# Reshaping a nanobody against a RutC family protein

The nanobody studied here covers a patch of a RutC family protein where a helix meets neighboring loops. This surface offers aromatic rings for nonpolar packing, along with serines and exposed backbone for hydrogen bonding.

Target sequence: MTSRQNISSGSAFEAQIGYSRAVVTGDWVFVSGTTGYNYSTGDISSDVAEQADQTLTNIAAALKDAGASIEDVVRVRYILPDRDDFPKTWPVLQKWFGNVRPAATMVQSALMKEEMKIEIEVTARKGCGNAADQGPVA

Starting nanobody: QVQLQESGGGLVQAGGSLRLSCAASGNIKKFYEMGWYRQAPGKEREFVAAISIGGLTIYADSVKGRFTISRDNAKNTVYLQMNSLKPEDTAVYYCASGNKKYWGQGTQVTVSS

Predicted starting complex, target first:
Amino acid sequence: MTSRQNISSGSAFEAQIGYSRAVVTGDWVFVSGTTGYNYSTGDISSDVAEQADQTLTNIAAALKDAGASIEDVVRVRYILPDRDDFPKTWPVLQKWFGNVRPAATMVQSALMKEEMKIEIEVTARKGCGNAADQGPVA
Amino acid sequence: QVQLQESGGGLVQAGGSLRLSCAASGNIKKFYEMGWYRQAPGKEREFVAAISIGGLTIYADSVKGRFTISRDNAKNTVYLQMNSLKPEDTAVYYCASGNKKYWGQGTQVTVSS
């Protein structure tokens, strides 16, 4: 099946600006850039490691909605306004990606709000994390 | 948990104004995005307006220029100022969080011709 599915977060801004929470095409899932807000409460931590953890929590939820999981992530981009903050996130990144080890890029760039200390973008291929299990698959 | 409560609905003549309020309570500090929706009898619920945490606003074409959404983050309250009301604005108005996880109970707005 090569159909396209746009995954929505429910945000009215998606239609206004012309973006999706994620796009599924075939086995591929492209998740929009994500930040460390708790979208139900509006909270964002002042600590970049806590922001990274919340960001990956948000990404994991979007992947689940798209029929994938964090283990399926093959590509990640980290965007940070302060490059010195990146090592502070490493324990969190190891927790989420230590066994997944996606191809990665880090860049230093301003983000849309001053309180945002990290934004993360991922690409996944459905089921590829299962192929990394012990033993062959058919 | 989070509770949303609308107020300010009522009966008004065409051309009149109403101001709706949506107060958020419970385990929150501030909402990332809030919106107003409305549902007329026999119709699907439709989008009216939304406001982001940073104050960016969007409106349905049918209300643009007549309605204004605003927020008071200190009070966790979102407002909908409705001017130049028309009979087709008659509906139950609901506020909701941006992810549509939390909804208010609704407030009736009736615009008489």

All structures and binding effects described here are computed, so however plausible, they remain unmeasured predictions. Residues are numbered sequentially along each chain, without an antibody numbering scheme.

At the start, binder residues E33, F47, S52, L56 and I58 gather around the target helix bearing A12, F13 and Q16. In the binder's first complementarity-determining region (CDR1), K30 and Y32 meet the target loop that includes Y37, Y39 and G42. CDR3 forms hydrogen bonds with target G10, S11 and S40. Each variant is made from, and compared with, the best design so far, called the parent.

## 1. Y32F, I53V, L56F and I58V

In CDR1, Y32 rests against target Y37 and Y39. In CDR2, I53 grazes target G42, L56 lies against target F13, and I58 spans target A12, F13 and Q16. With all four mutated, the variant ranks better and becomes the parent.

F32 keeps target Y37, which V53 now brushes, and V58 keeps target F13 and Q16. F56 reaches target M112 as well as F13. Its broader ring may cover this nonpolar patch more fully, but no single mutation can be credited.

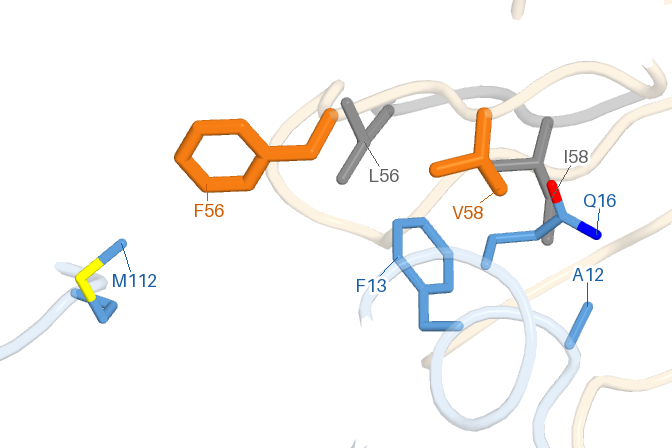
I58V and L56F, with old side chains in gray, new ones in orange, and target A12, F13, Q16 and M112 in blue. Throughout, dashed lines are the polar contacts of just the one model drawn; the discussion ignores those that don't recur across predictions.

## 2. S52D

S52 of CDR2 sits against target F13. Replacing it with aspartate is predicted to improve binding, and the mutation is carried forward.

D52 touches the same ring and gains no new partner, so the contacts do not explain the improvement. Aspartate often steadies turns by accepting hydrogen bonds from nearby backbone, which is one possibility here.

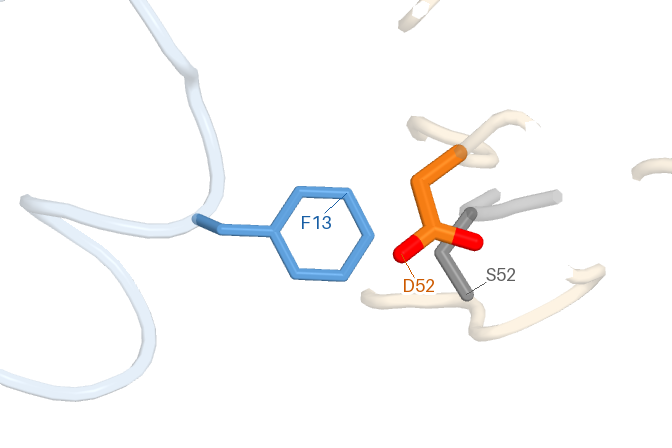
S52D beside target F13.

## 3. E33H

E33 in CDR1 hydrogen-bonds to target S11 and the backbone of A12, while lying against S11 and F13. The histidine variant ranks far worse, and the parent stays.

No reliable bound arrangement emerges, so there are no new contacts to inspect. A carboxylate is well suited to accepting hydrogen bonds near the start of a helix, and a mostly neutral ring probably cannot reproduce that fit.

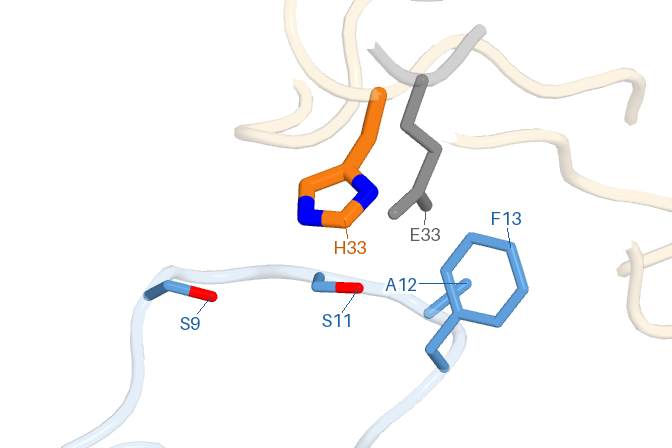
E33H with target S9, S11, A12 and F13.

## 4. A50V

The small A50 of CDR2 only skims target A12 and F13. Enlarging it to valine is predicted to weaken binding, so alanine is retained.

V50 makes fuller contact with both residues, while binder K30 and V53 settle against target T41 and G42, respectively. More contact need not mean a better fit: the branched side chain may crowd the helix and shift how the nanobody sits.

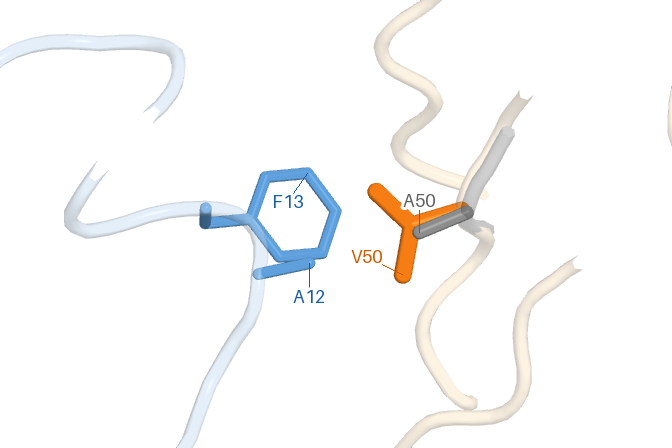
A50V next to target A12 and F13.

## 5. G54P

G54 in CDR2 has no side chain, but its backbone forms a hydrogen bond with target K113. With proline here, the nanobody is predicted to bind more tightly, and this variant becomes the parent.

P54 preserves the hydrogen bond and lays its ring against target Y37, K113 and M116. Its neighbor V53 also gains contact with target G42. Proline likely helps by supplying compact nonpolar surface and by restricting a loop that glycine leaves flexible.

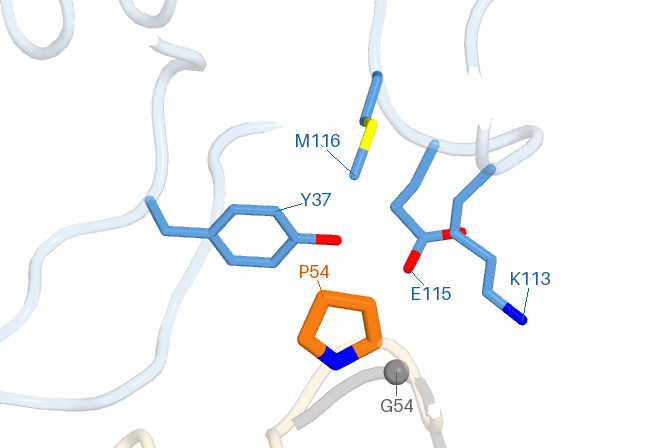
G54P among target Y37, K113, E115 and M116.

## 6. M34I

M34 belongs to CDR1 but makes no lasting contact with the target. The isoleucine variant ranks better and takes over as parent.

I34 does not engage the target either, and the changes appear farther along the loop. Binder K29 now leans on target G42 and forms a salt bridge with target D43, while binder K30 gives up its packing against G42. Position 34 usually points into the nanobody core, so the mutation may reposition CDR1 from beneath.

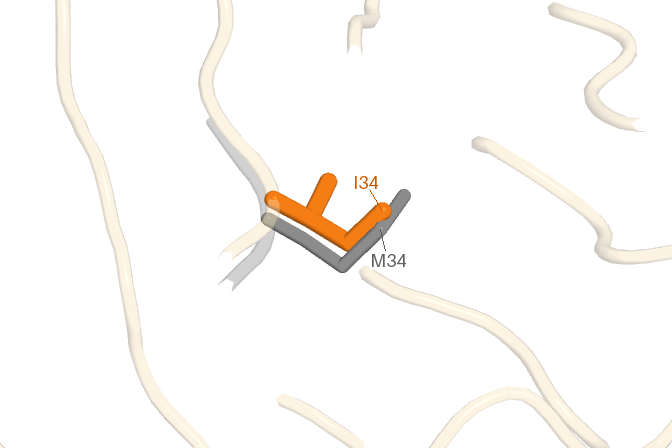
M34I, with no target residue near enough to be drawn.

## 7. D52N

Binder D52 contacts target F13, and asparagine offers nearly the same shape without the charge. The variant ranks about the same, leaving D52 in place.

N52 meets the same ring. This suggests that the earlier gain over serine owes more to shape or hydrogen bonding than to negative charge.

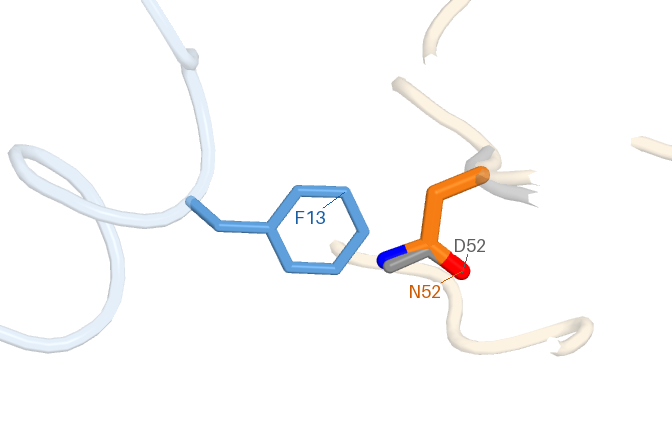
D52N alongside target F13.

## 8. K30R, F32Y, D52T and P54A

In this parent, K30 lightly brushes target Y39, S40 and T41, and F32 contacts both target Y37 and Y39. Binder D52 meets target F13, while P54 lies against target Y37 and K113. Together, the four mutations are predicted to impair binding, and none is kept.

R30, Y32 and T52 retain their predecessors' partners. A54 keeps target Y37 but loses K113, and binder F56 picks up target M116. Removing the proline ring is a plausible cause, though the combined change cannot establish it.

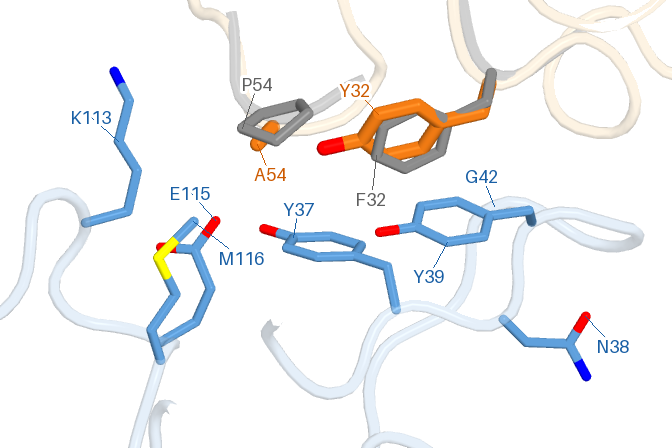
P54A and F32Y with nearby target residues, including Y37, Y39 and K113.

## 9. F32R

The ring of binder F32 rests on target Y37 and Y39. With arginine in its place, the nanobody is predicted to bind far more weakly, so F32 remains.

R32 holds on to Y39 alone. Binder K100 loses its hydrogen bond to the backbone of target G10, although V53 and F56 gain target Y39 and M116, respectively. A flexible, charged side chain seems a poor substitute for a nonpolar ring against these tyrosines.

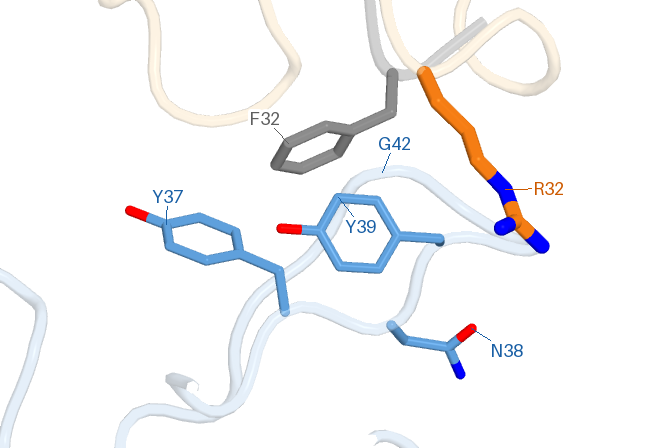
F32R near target Y37, N38, Y39 and G42.

## 10. Y59S

Y59, at the end of CDR2, makes only glancing contact with target Q16. Shrinking it to serine leaves predicted binding essentially unchanged, and the parent is retained.

S59 has the same marginal contact. The ring apparently contributes little at this edge of the interface.

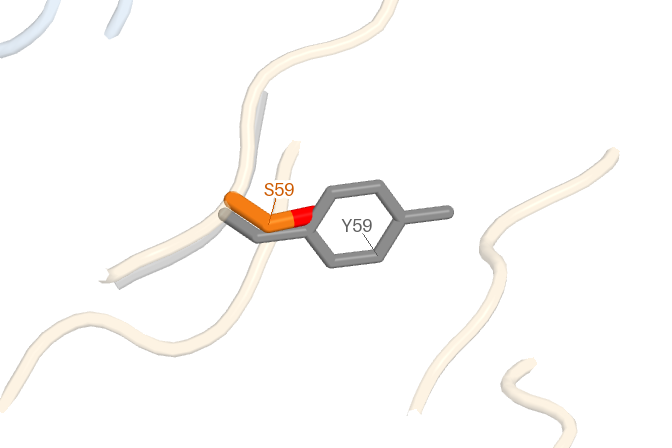
Y59S, with no target residue close enough to appear.

## 11. K30T

Binder K30 lies at the fringe of target Y39, S40 and T41. The shorter, uncharged threonine ranks about level with the parent and is not adopted.

T30 stays just as loosely associated with those residues, suggesting that neither the length nor the charge of lysine matters much here.

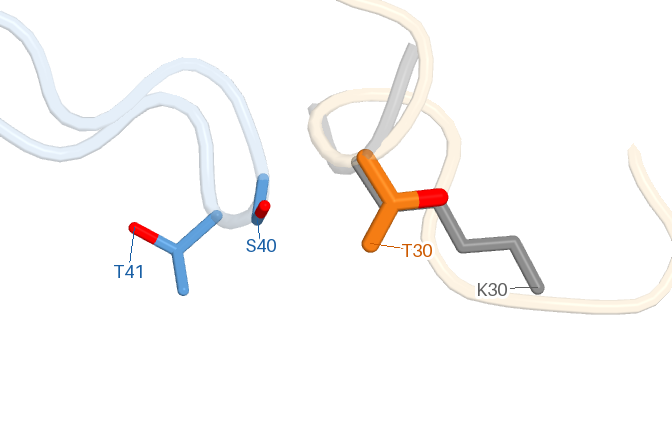
K30T beside target S40 and T41.

## 12. V58A

V58 of CDR2 sits against F13 and Q16 on the target helix. Trimming it to alanine is predicted to weaken binding, and valine stays.

A58 still reaches both residues, and binder A50 gains contact with target F13. The partners at position 58 are unchanged, but a lone methyl group probably fills the space beside them less well.

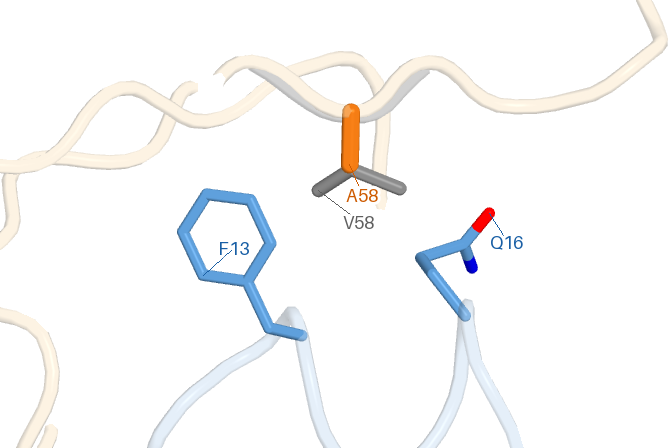
V58A against target F13 and Q16.

## 13. P54N

Binder P54 presses against target Y37 and K113. A variant with polar asparagine here ranks far worse and is set aside.

N54 keeps K113 but loses Y37. Binder F56 also parts from target K113, while G98 gains a backbone hydrogen bond with target S11. The likely cost is the loss of proline's rigidity and nonpolar packing, perhaps compounded by partly burying an amide.

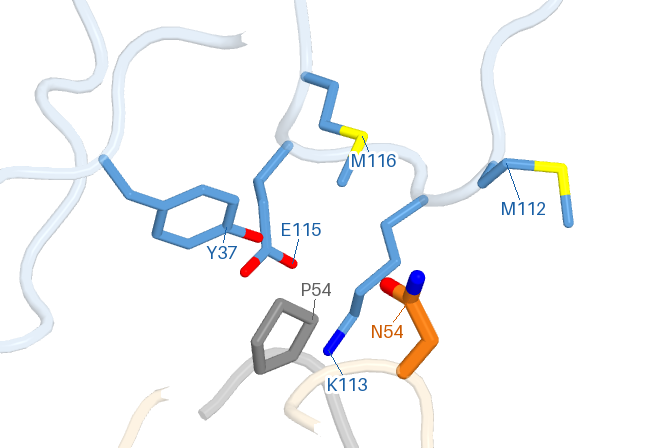
P54N amid target Y37, M112, K113, E115 and M116.

## 14. F32T

This mutation exchanges binder F32, which contacts target Y37 and Y39, for a small, branched residue. It is predicted to impair binding severely, and the parent stands.

T32 has no persistent contact with the target. Binder K29 loses its packing against target G42 and its salt bridge with D43, and binder K100 loses its hydrogen bond to target G10. Taken with F32R, this suggests that the ring helps seat the nanobody so that other contacts can form.

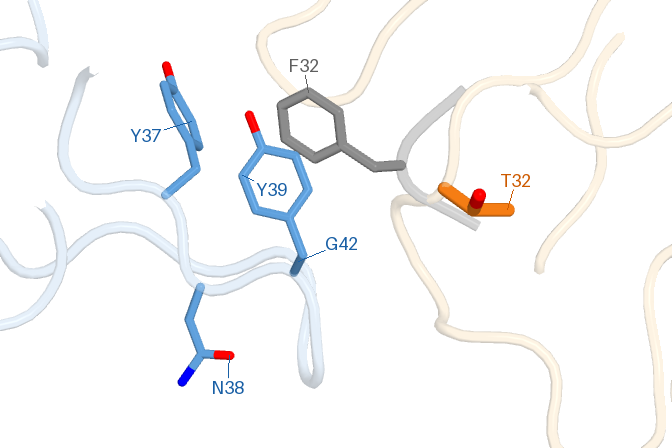
F32T with target Y37, N38, Y39 and G42.

## 15. E33V, F56L, V58I and G98L

Binder E33 hydrogen-bonds to target S11 and A12, and F56 covers target F13, M112 and K113. Binder V58 meets target F13 and Q16, while G98 in CDR3 skims target G10 and S11. The combined variant ranks far worse and is dropped.

Its placement on the target is too uncertain to describe. Losing the glutamate is a reasonable suspect, given E33H, but leucine may also crowd position 98, and the reversions at 56 and 58 could contribute.

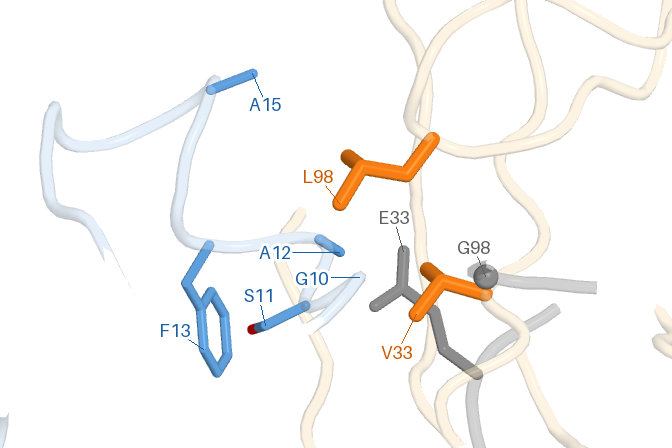
E33V and G98L near target G10, S11, A12, F13 and A15.

## 16. K29M, F32L, P54E and Y59K

Binder K29 forms a backbone hydrogen bond with target G42 and a salt bridge with target D43. Binder F32 and P54 share target Y37 and also touch Y39 and K113, respectively, while binder Y59 grazes target Q16. Mutating all four is predicted to weaken binding greatly, so the parent is unchanged.

The prediction gives no dependable complex. Losing the lysine charge and both rings beside target Y37 could explain this, but their effects cannot be separated.

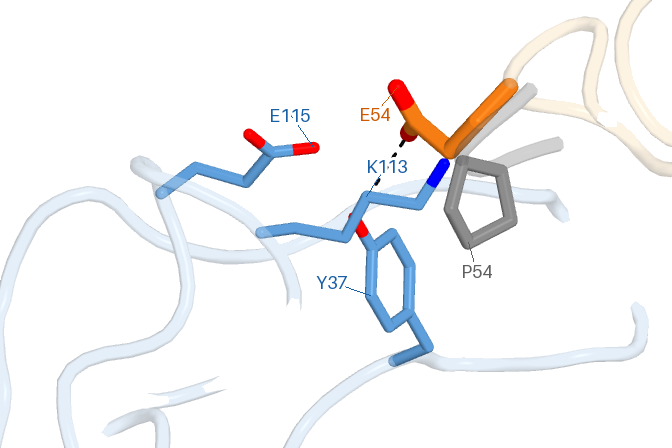
P54E beside target Y37, K113 and E115.

## 17. V58Y

Here binder V58, which contacts target F13 and Q16, becomes a much larger tyrosine. The variant is predicted to bind far more weakly and is not carried forward.

Y58 touches the same residues, but CDR1 changes: K29 loses its packing against target G42 and its salt bridge with D43, and F32 loses target Y37. Binder V53 gains target Y39. The extra bulk may tilt the nanobody, and since alanine also ranks worse, an intermediate size appears to fit best.

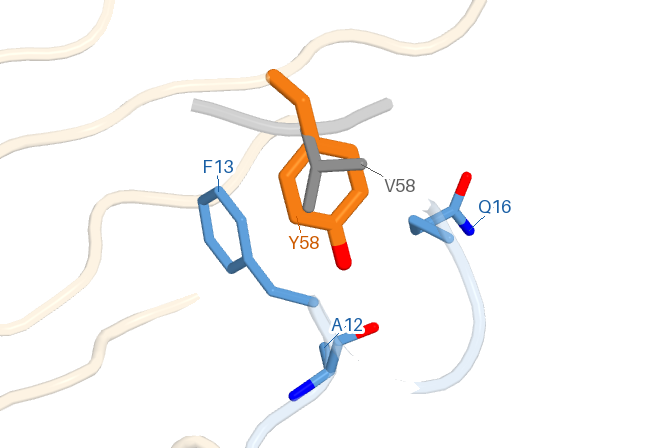
V58Y with target A12, F13 and Q16.

## 18. P54M

Methionine replaces binder P54, the neighbor of target Y37 and K113, with a longer nonpolar side chain. The variant ranks worse, and proline is kept.

M54 contacts target K113 and M116 but not Y37. Binder V53 loses target G42 and F56 loses target K113, although K30 gains target T41 and G98 hydrogen-bonds to target S11. Nonpolar character may explain why methionine costs less than asparagine, yet neither supplies proline's compact, rigid ring.

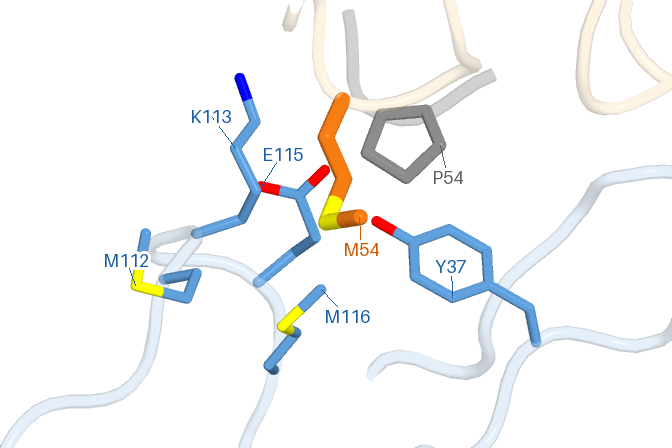
P54M surrounded by target Y37, M112, K113, E115 and M116.

## The resulting design

The best design overall is variant 6, which carries Y32F, M34I, S52D, I53V, G54P, L56F and I58V. It ranks far better than the starting nanobody, and its interface is predicted with confidence.

Final sequence: QVQLQESGGGLVQAGGSLRLSCAASGNIKKFFEIGWYRQAPGKEREFVAAIDVPGFTVYADSVKGRFTISRDNAKNTVYLQMNSLKPEDTAVYYCASGNKKYWGQGTQVTVSS

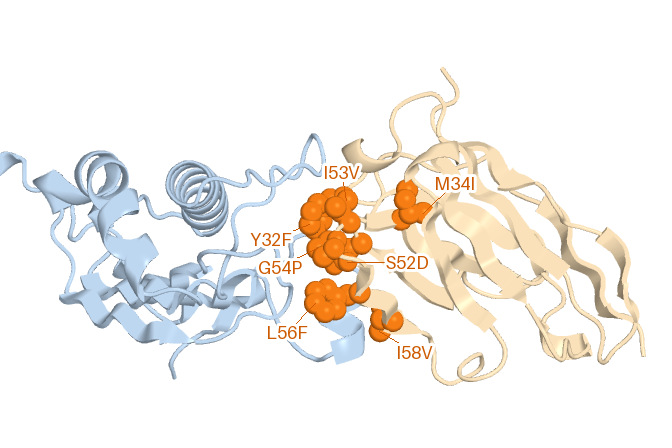
The whole final complex, with the target in pale blue, the binder in pale orange, and side chains that differ from the start as orange spheres.

## What this target wants from a binder

Around the target helix, the predictions favor glutamate at binder position 33, hydrogen-bonded to target S11 and the A12 backbone. They also favor a close fit around target F13, with a small alanine at binder position 50, aspartate or asparagine at 52, and a medium-sized valine at 58. Binder F47 and F56 complete this cover, though neither is tested alone.

At the target loops, the favored residues are an aromatic ring at binder position 32, against target Y37 and Y39, and proline at 54, against target Y37 and K113. Isoleucine at binder position 34 appears to help indirectly, perhaps by bringing K29 to target D43. Binder positions 30 and 59 tolerate the smaller polar residues tried.

The predictions argue against replacing the binder's E33 or P54, putting a charged or small residue at 32, enlarging 50, or making 58 much smaller or larger. A new contact is best judged alongside whatever it disturbs elsewhere in the interface.